# What does a yeast cupin domain ask of a nanobody?

What is the target? It is the (S)-ureidoglycine aminohydrolase cupin domain-containing protein from Saccharomycetales, and the sequence here may be one domain of it. Cupins are compact proteins built around a beta barrel.

Target sequence: MPLTYKKRSEAYEVTPPQIAPNSFLGDVIASETSKEEQITGGFYKVIPGEPLTYTYGYDELKIVLEVNNGTFTVTDEEGTTVDAKPGDVLYFKKGSTITFKVEGGEDAYAYNFYAGKKYFGQV

What is set against it? A nanobody, a single-domain antibody whose three loops (CDR1, CDR2 and CDR3) usually do most of the binding.

Starting design: QVQLQESGGGLVQAGGSLRLSCAASGSDDEISNAGWYRQAPGKQREFVAISINGNANYAGSVKGRFTISRDNAKNTVYLQMNSLEPEDTAVYYCNVLIGRDYYWGQGTQVTVSA

Predicted starting complex, target first:
Amino acid sequence: MPLTYKKRSEAYEVTPPQIAPNSFLGDVIASETSKEEQITGGFYKVIPGEPLTYTYGYDELKIVLEVNNGTFTVTDEEGTTVDAKPGDVLYFKKGSTITFKVEGGEDAYAYNFYAGKKYFGQV
Amino acid sequence: QVQLQESGGGLVQAGGSLRLSCAASGSDDEISNAGWYRQAPGKQREFVAISINGNANYAGSVKGRFTISRDNAKNTVYLQMNSLEPEDTAVYYCNVLIGRDYYWGQGTQVTVSA
């Protein structure tokens, strides 16, 4: 079928697996193509704690869906830092090194959807 | 249908070691991403270790004491737990990505006595 559909209960509302002290990440949907041609989408949740620094092996777009009870900062390897807000869109070039950080109280978090030129399960 | 078999738990004295195993069967696909999580009574399930892209990440409380590894030929992921402390007492769960689905193990009890 040309259209693949994921309900909110199968996507947005599913907590991604934790992959680092401050980070939860999980793919939910991908094109039915070779790994080299896949576009893959998923969700990224970040909480307070040791910040995640990640080097991208692929190009990725991200939209910030929620920032609750805190601040969400995204910093590249040149030191450019943005205070990301719901509705903001971010582009991460293949090869860039990015630090994701949430500051706030115990209940603070940011929640994001991403789509990357990557295969399902690639991190 | 995918099945996960966890093993290696039990009772051990503080300072001791255990090795947990999580073996996948029922699929031609290999484990791609794998992790270990734990839940102590009355607490939320917490992250312990994950193996992604040949790299490992650990919770701060276990870094240097625990090592995640895997044997792709056996489709099995391991957690070597050294220098165990009473605070490590919990039910341990493996979580693996096979194909496009995540699977959780049934849990195995680890109890560390003083």

Both chains are numbered sequentially, so the nanobody's numbers do not follow an antibody scheme.

Where is the site? It is mostly loops on the target: Pro17 to Pro21, Ser31 and Glu32, and Tyr119 to Val123, with Ala30 on a neighbouring strand. It offers greasy side chains, exposed backbone and an acidic residue, Glu32.

How does the starting nanobody hold it? In CDR1, Asn33 hydrogen-bonds to the backbone of target Gly121. From the framework, Tyr37 bonds to the backbone of target Gln18 and rests on that residue, while Phe47 covers target Gln18 to Pro21. In CDR2, Ile50 and Ile52 sit against target Ile19, Ile52 also reaches Val123, Asn53 contacts Val123 and bonds to its backbone, and Asn57 bonds to the backbone of Ile19. In CDR3, Leu97 meets target Phe120, Tyr102 meets Pro17, and Arg100 forms a salt bridge with Glu32, bonds to the backbone of Ala30 and Ser31, and lies against Ala30 and Phe120.

How far can the results be trusted? Every structure and every outcome below is computed, and none has been measured at the bench. Each candidate is compared with the parent, the best design so far.

## 1. Leu97 to Phe

What if the CDR3 leucine that packs against target Phe120 becomes a larger, aromatic phenylalanine?

The candidate ranks far lower than the parent, which stays as it is. The model finds no pose it can trust, so there are no new contacts to read. Phenylalanine's extra bulk may not fit here, though that is only an inference.

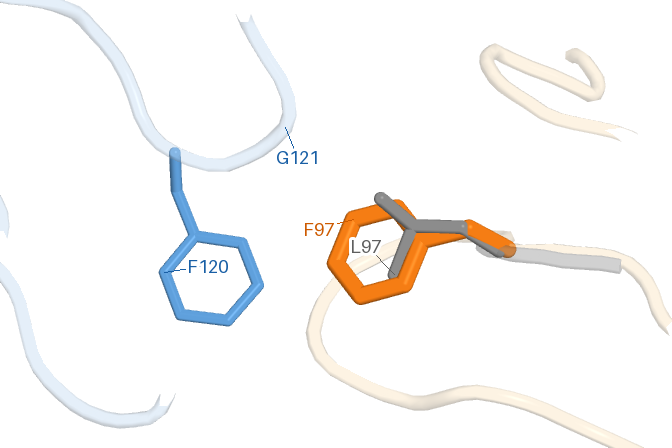
Leu97 to Phe near target Phe120 and Gly121, with the variant laid onto the earlier design's pose; the old side chain is gray, the new one orange and the target's residues blue. In every panel, a dashed line is a polar contact in that particular model; the text counts only contacts that most of the models share.

## 2. Ser32 to Ile, with Gly54 to Ser

What do two loop swaps do where the parent makes no lasting contact? Ser32 is in CDR1 and Gly54 in CDR2, and neither holds onto the target.

This candidate ranks higher, so both swaps carry forward into a new parent. Ile32 now rests on target Gly121, while Ser54 still has no steady partner. The greasy isoleucine probably helps by covering that glycine, but the swaps arrive together and neither can be given the credit.

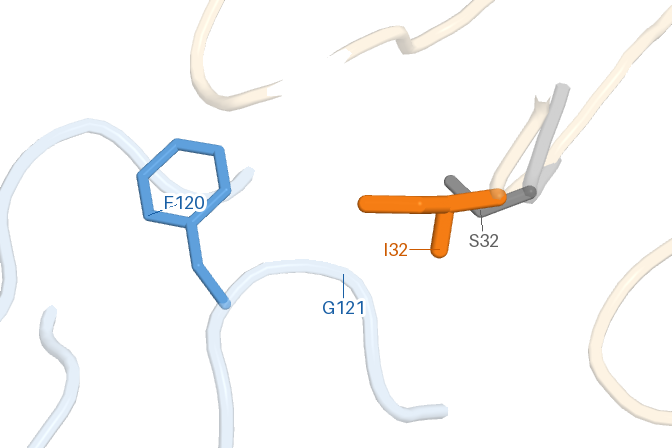
Ser32 to Ile, shown with target Phe120 and Gly121.

## 3. Asn53 to His, with Tyr102 to His

Can histidine serve in two loops at once? In the parent, the side chain of Asn53 in CDR2 bonds to the backbone of target Val123, and Tyr102 in CDR3 packs against target Pro17.

The candidate comes out level with the parent, which is kept. His53 loses the bond to Val123 and finds no steady replacement, while His102 still covers Pro17. Perhaps the lost bond is worth little here, or the other swap makes up for it; the pair cannot say which.

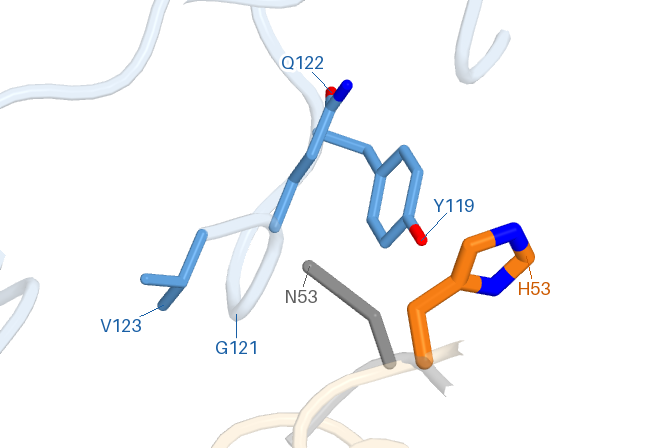
Asn53 to His, shown with target Tyr119, Gly121, Gln122 and Val123.

## 4. Ile32 to Tyr, with Asn57 to His

What if two CDR positions take on larger, ring-bearing side chains? Ile32 rests on target Gly121, and Asn57 bonds to the backbone of target Ile19.

It is a far poorer predicted binder, and the parent stands. No reliable pose emerges, so the fate of either contact is unknown. Added bulk at one or both positions may be the trouble, but the pair does not separate them.

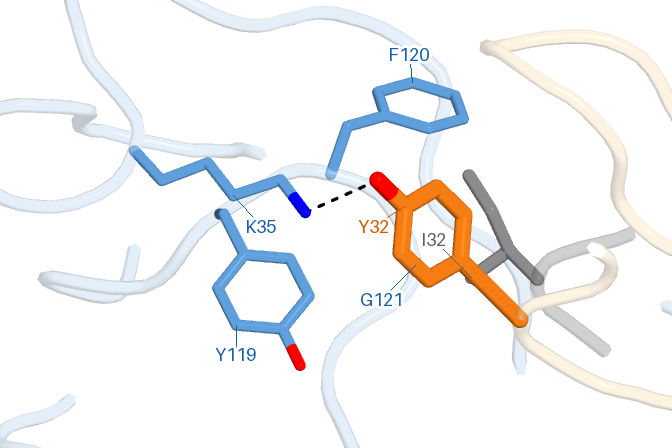
Ile32 to Tyr, shown with target Lys35, Tyr119, Phe120 and Gly121.

## 5. Tyr58 to Ile, with Arg100 to Ser

What becomes of the interface if its CDR3 arginine shrinks to serine while a CDR2 tyrosine turns greasy? Tyr58 has only a glancing contact with target Pro21. Arg100 holds Glu32 by a salt bridge, bonds to the backbone of Ala30 and Ser31, and packs on Ala30 and Phe120.

The candidate ranks lower, and the parent is unchanged. The nanobody is modelled in a different pose, with Ser100 lightly brushing target Tyr56, Gly57, Lys94 and Gly95 and Ile58 touching nothing steadily. Serine has no positive charge to pair with Glu32, which may be why the old placement is lost.

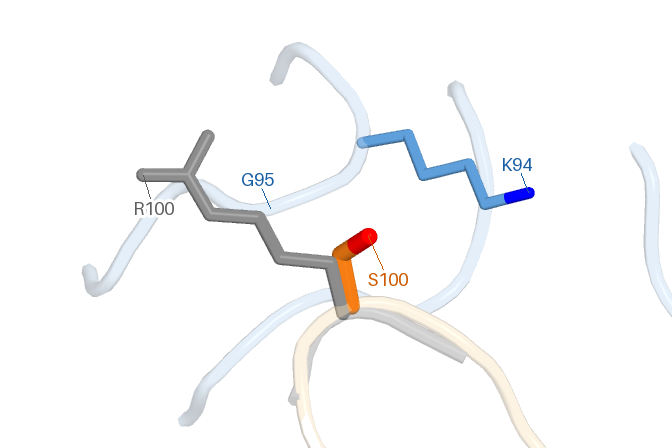
Arg100 to Ser near target Lys94 and Gly95, with the old binder laid onto the new pose.

## 6. Ile52 to Pro, with Leu97 to Tyr

How do a rigid proline in CDR2 and a tyrosine in CDR3 fare together? Ile52 packs against target Val123, and Leu97 against target Phe120.

They rank far below the parent, which remains in place. The model commits to no pose, so neither new side chain can be assigned a contact. Tyrosine is bulkier than leucine and proline is stiffer than isoleucine; either could plausibly be at fault.

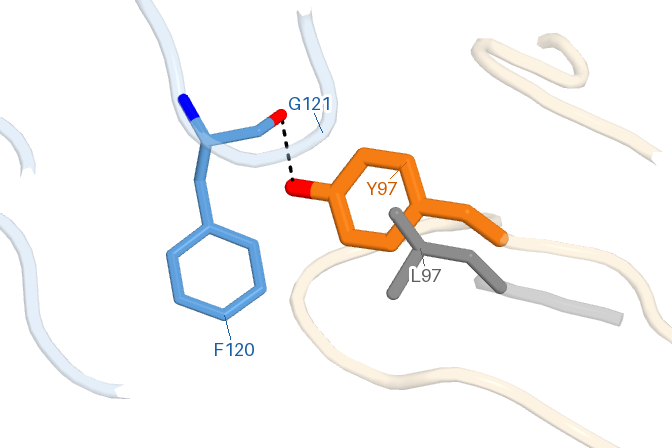
Leu97 to Tyr, shown with target Phe120 and Gly121.

## 7. Asn53 to Thr

What does threonine do at the CDR2 position where the side chain of Asn53 bonds to the backbone of target Val123?

This candidate ranks far higher and becomes the parent, with Thr53 carried forward. Thr53 keeps the bond to Val123 and adds packing on target Tyr119 and Gln122. Around it, Ser54 now bonds to the backbone of Val123 through both its own backbone and its side chain, and Asn57 also rests on target Ala20. A likely reason is that threonine combines a polar hydroxyl with a small greasy methyl, and so can bond and pack at once.

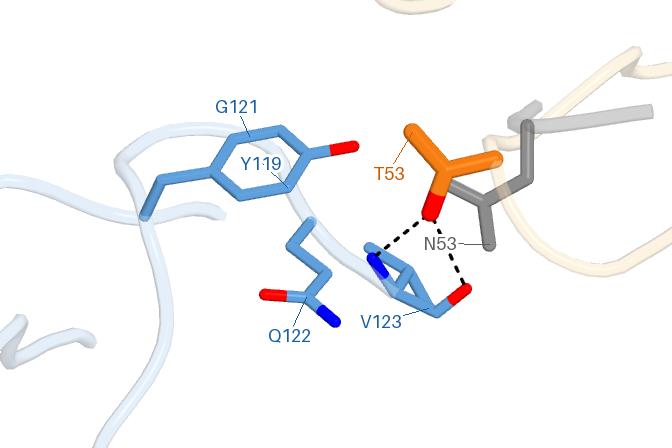
Asn53 to Thr, shown with target Tyr119, Gly121, Gln122 and Val123.

## 8. Thr53 to Ser, with Ser54 to Tyr

Does CDR2 tolerate a smaller residue at 53 beside a much larger one at 54? Thr53 packs on target Tyr119 and Gln122 and bonds to the backbone of Val123, to which Ser54 is also bonded.

It is a poorer predicted binder, so the parent holds. Ser53 keeps its bond to Val123 but not the packing, and Tyr54 makes no steady contact. Farther off, the nanobody's Lys63 loses a salt bridge with target Glu50. Serine lacks threonine's methyl, which may explain the missing packing, though the large tyrosine could matter as much.

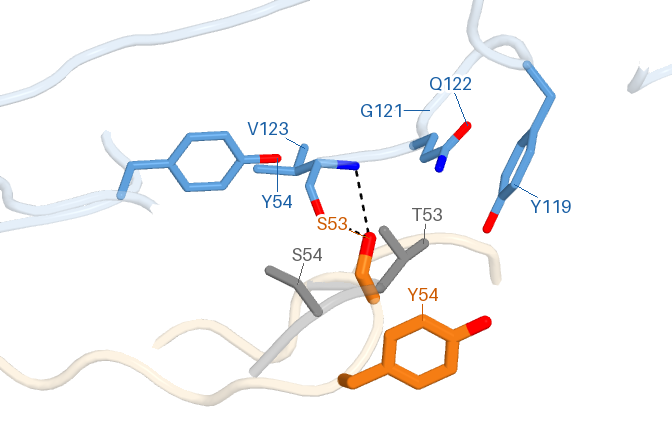
Thr53 to Ser and Ser54 to Tyr, shown with target Tyr54, Tyr119, Gly121, Gln122 and Val123.

## 9. Leu97 to Glu

Can a charged side chain replace the CDR3 leucine that packs on target Phe120?

The candidate ranks lower, and the parent keeps its leucine. Glu97 makes only fleeting contact with target Phe120 and Gly121. A negatively charged group is probably a poor partner for the greasy ring that leucine covers.

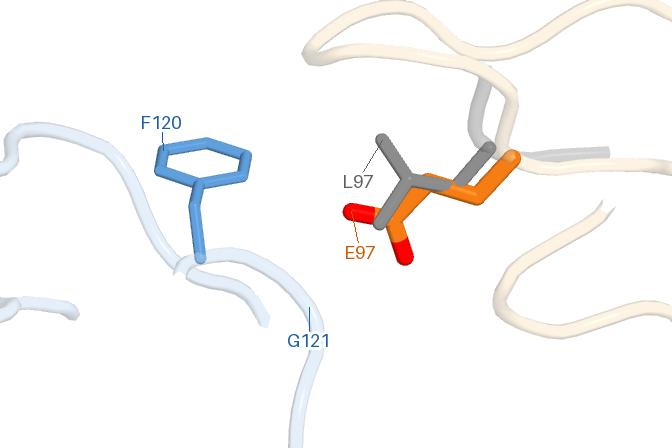
Leu97 to Glu, shown with target Phe120 and Gly121.

## 10. Ile32 to Thr, with Tyr102 to Pro

What follows when CDR1 gets a more polar residue and CDR3 a proline? Ile32 rests on target Gly121, and Tyr102 on target Pro17.

This pair ranks far lower, leaving the parent as it was. Neither Thr32 nor Pro102 makes a steady contact, and the nanobody shifts on the target. Asn33 loses its bond to Gly121, Phe47 leaves Ile19, and Tyr37 trades its bond to the backbone of Gln18 for one to that residue's side chain, while Ile52 gains contact with Ile19. Losing greasy surface at both positions may loosen the fit, but their shares cannot be told apart.

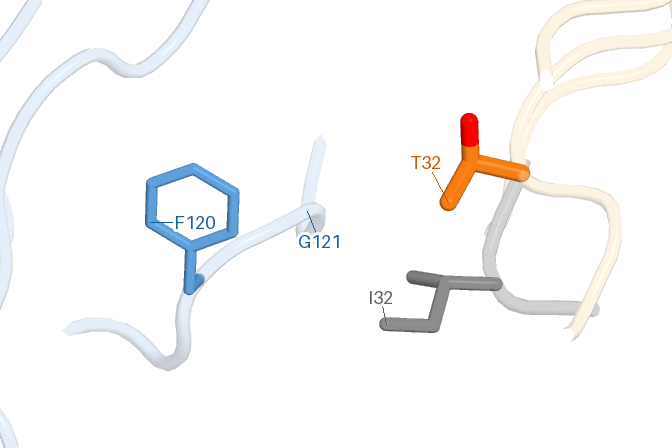
Ile32 to Thr, shown with target Phe120 and Gly121.

## 11. Ile52 to Val

Does trimming a single carbon matter at the CDR2 isoleucine that packs on target Val123?

The ranking hardly moves, and the parent is retained. Val52 still packs on Val123. Both side chains are compact and greasy, which probably makes them interchangeable here.

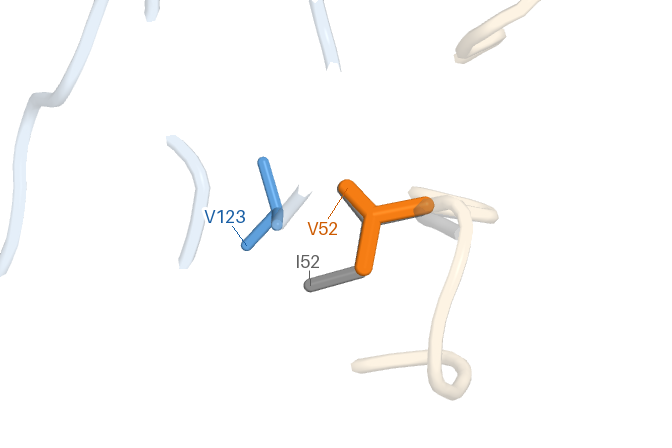
Ile52 to Val, shown with target Val123.

## 12. Asn55 to Gln, with Ala56 to Ile

Can CDR2 find new contacts through two residues that have none? Neither Asn55 nor Ala56 holds the target steadily in the parent.

The candidate ranks about even, so the parent stays. Gln55 just grazes the target's Leu52, Thr53 and Tyr54, Ile56 stays without a partner, and the nanobody's own Thr53 loses its packing on target Tyr119. A weak gain may offset a small loss, but the contacts do not settle it.

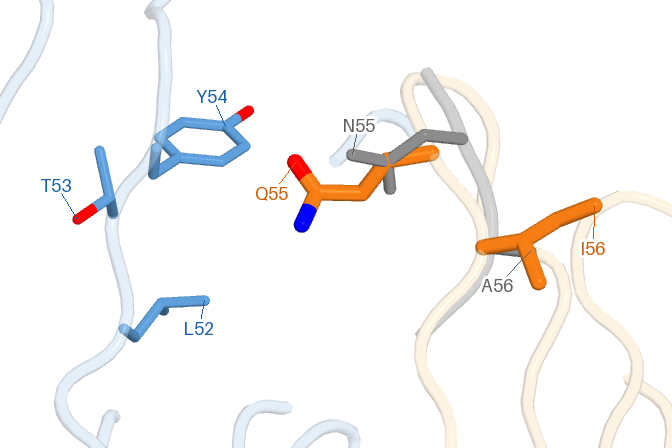
Asn55 to Gln and Ala56 to Ile, shown with target Leu52, Thr53 and Tyr54.

## 13. Thr53 to Lys, with Arg100 to His

What if CDR2 gains a long charged residue while CDR3 trades arginine for histidine? Thr53 packs on target Tyr119 and Gln122 and bonds to the backbone of Val123. Arg100 pairs with Glu32, bonds to the backbone of Ala30 and Ser31, and packs on Ala30 and Phe120.

The pair is a far poorer predicted binder, and the parent remains. Lys53 finds no steady contact, and Ser54 loses its bonds to Val123. His100 keeps only the packing on Phe120. Histidine is shorter than arginine and often uncharged, which may account for the lost partners at 100, but either swap could drive the drop.

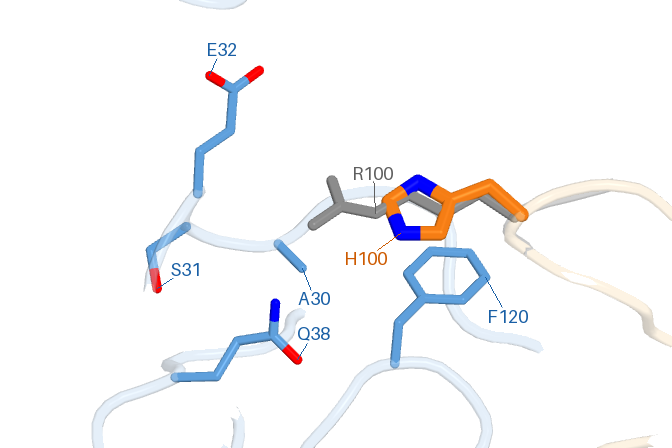
Arg100 to His, shown with target Ala30, Ser31, Glu32, Gln38 and Phe120.

## 14. Ala34 to Gly, with Tyr102 to Leu

What happens when CDR1 loses a methyl group and CDR3 exchanges an aromatic ring for a leucine? Ala34 has no steady contact, while Tyr102 packs on target Pro17.

The candidate ranks higher, and both swaps pass into the new parent. Leu102 still packs on Pro17, and Gly34 touches nothing steadily. The contacts therefore do not explain the gain, nor show which swap brings it.

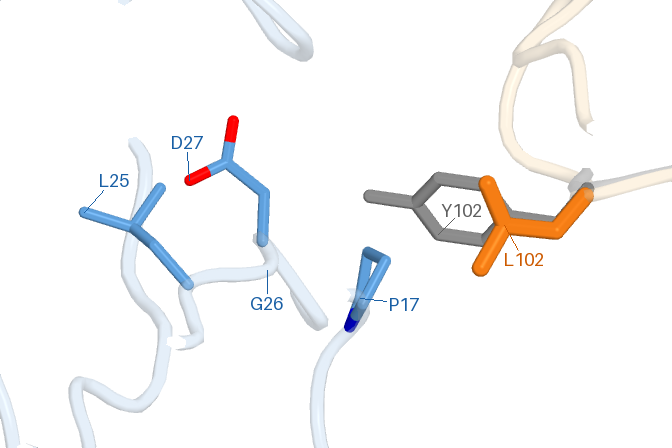
Tyr102 to Leu, shown with target Pro17, Leu25, Gly26 and Asp27.

## 15. Ile52 to Trp

Is there room for a large aromatic at the CDR2 position that packs on target Val123?

This one ranks lower, and the parent keeps Ile52. Trp52 does reach more of the target, packing on both Ile19 and Val123. Yet Thr53 loses its packing on Gln122, and Ser54 loses its bonds to Val123. The likely reading is that tryptophan's bulk disturbs its neighbours and costs more than it brings.

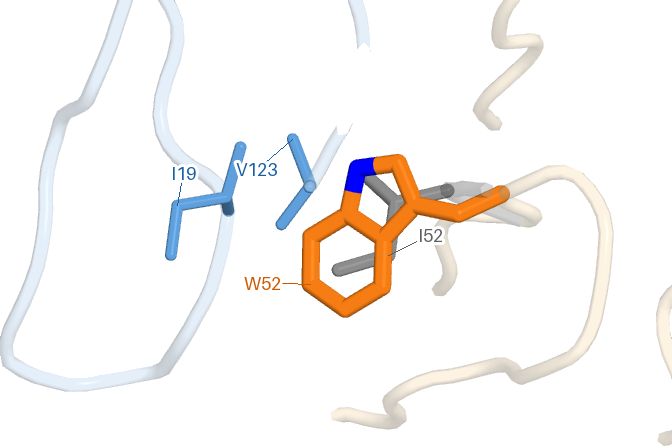
Ile52 to Trp, shown with target Ile19 and Val123.

## 16. Leu97 to Lys, with Arg100 to Met

Can the positive charge in CDR3 move from 100 to 97? Leu97 packs on target Phe120, and Arg100 holds Glu32, Phe120 and the stretch at Ala30 and Ser31.

The candidate falls far below the parent, which is unchanged. No dependable pose is predicted. Methionine cannot form a salt bridge with Glu32, and lysine puts a charge where a greasy residue sat; either could contribute.

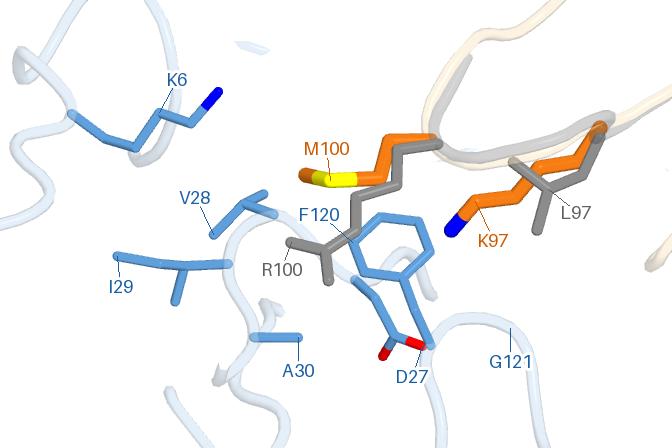
Arg100 to Met and Leu97 to Lys near target Lys6, Asp27, Val28, Ile29, Ala30, Phe120 and Gly121, with the variant laid onto the earlier design's pose.

## 17. Asn57 to Asp

How much depends on the amide of Asn57, the CDR2 residue that bonds to the backbone of target Ile19 and packs on Ala20?

The swap ranks far lower, and the parent keeps its asparagine. Asp57 still packs on Ala20, but the bond to Ile19 is gone. The two side chains are nearly the same size, so the new negative charge is the likelier problem.

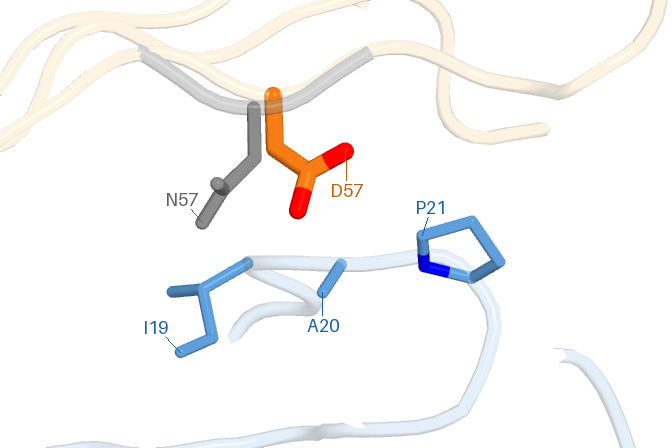
Asn57 to Asp, shown with target Ile19, Ala20 and Pro21.

## 18. Asn57 to Met, with Arg100 to His

What if a greasy methionine takes over at 57 while histidine stands in for arginine at 100? Asn57 bonds to the backbone of Ile19 and packs on Ala20; Arg100 makes its salt bridge, backbone bonds and packing around Glu32.

It is a far poorer predicted binder, so the parent stands. The model offers no pose worth reading. Methionine cannot replace asparagine's polar bond, and histidine is a weaker match for Glu32, but the two effects stay tangled.

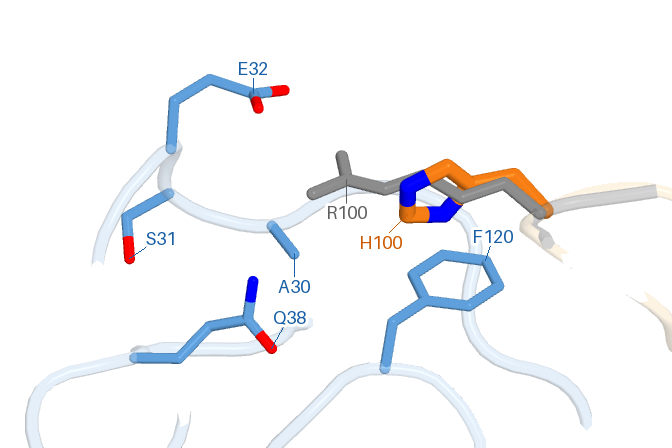
Arg100 to His near target Ala30, Ser31, Glu32, Gln38 and Phe120, with the variant laid onto the earlier design's pose.

## Which design stands at the end?

The overall best is the parent left by the Ala34 and Tyr102 swaps. It differs from the start by Ser32 to Ile, Ala34 to Gly, Asn53 to Thr, Gly54 to Ser and Tyr102 to Leu, and it ranks far higher than the start.

Final design: QVQLQESGGGLVQAGGSLRLSCAASGSDDEIINGGWYRQAPGKQREFVAISITSNANYAGSVKGRFTISRDNAKNTVYLQMNSLEPEDTAVYYCNVLIGRDLYWGQGTQVTVSA

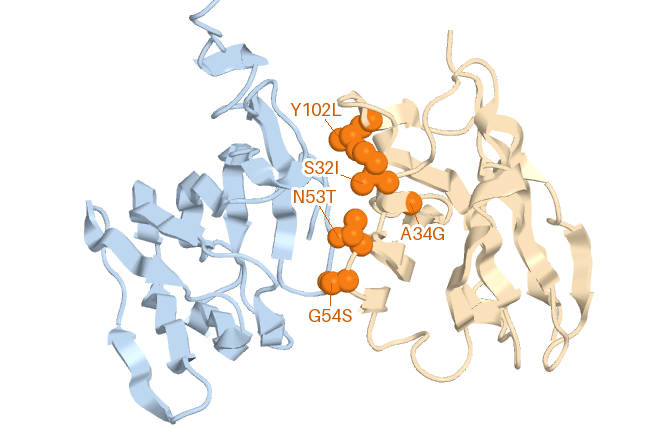
The whole final complex, with the target in pale blue, the binder in pale orange and the side chains that differ from the start as orange spheres.

## What does this target want from a binder?

Which positions carry the predicted interface? Arg100 is the hub of CDR3. The predictions favor keeping its long, positive side chain against target Glu32 and the neighbouring backbone: serine, histidine and methionine all rank lower, though always alongside another swap.

What suits target Phe120? Leucine at 97. Phenylalanine and glutamate rank lower on their own, as do tyrosine and lysine in pairs, so both extra bulk and charge are best avoided.

What does CDR2 need? Small, well-matched side chains. Thr53 gives the clearest gain, bonding to Val123 while packing on Tyr119 and Gln122. Ser54 joins in once Thr53 is present, although its own worth is never isolated. At 52, isoleucine and valine rank alike, while tryptophan ranks lower. Asn57 should stay: aspartate alone ranks far lower, and histidine and methionine do so in pairs.

What about the edges? Ile32 over Gly121 and Leu102 over Pro17 both sit in the best design, but each arrives with a partner, so their value is likely rather than shown. Asn33, Tyr37, Phe47, Ile50 and Lys63 also make contacts, but are never swapped, so their importance is untested.

What is the general lesson? The predictions favor modest greasy side chains over the target's greasy patches, polar ones that reach its exposed backbone, and a positive charge facing Glu32. They disfavor bulk or charge forced into places already well filled.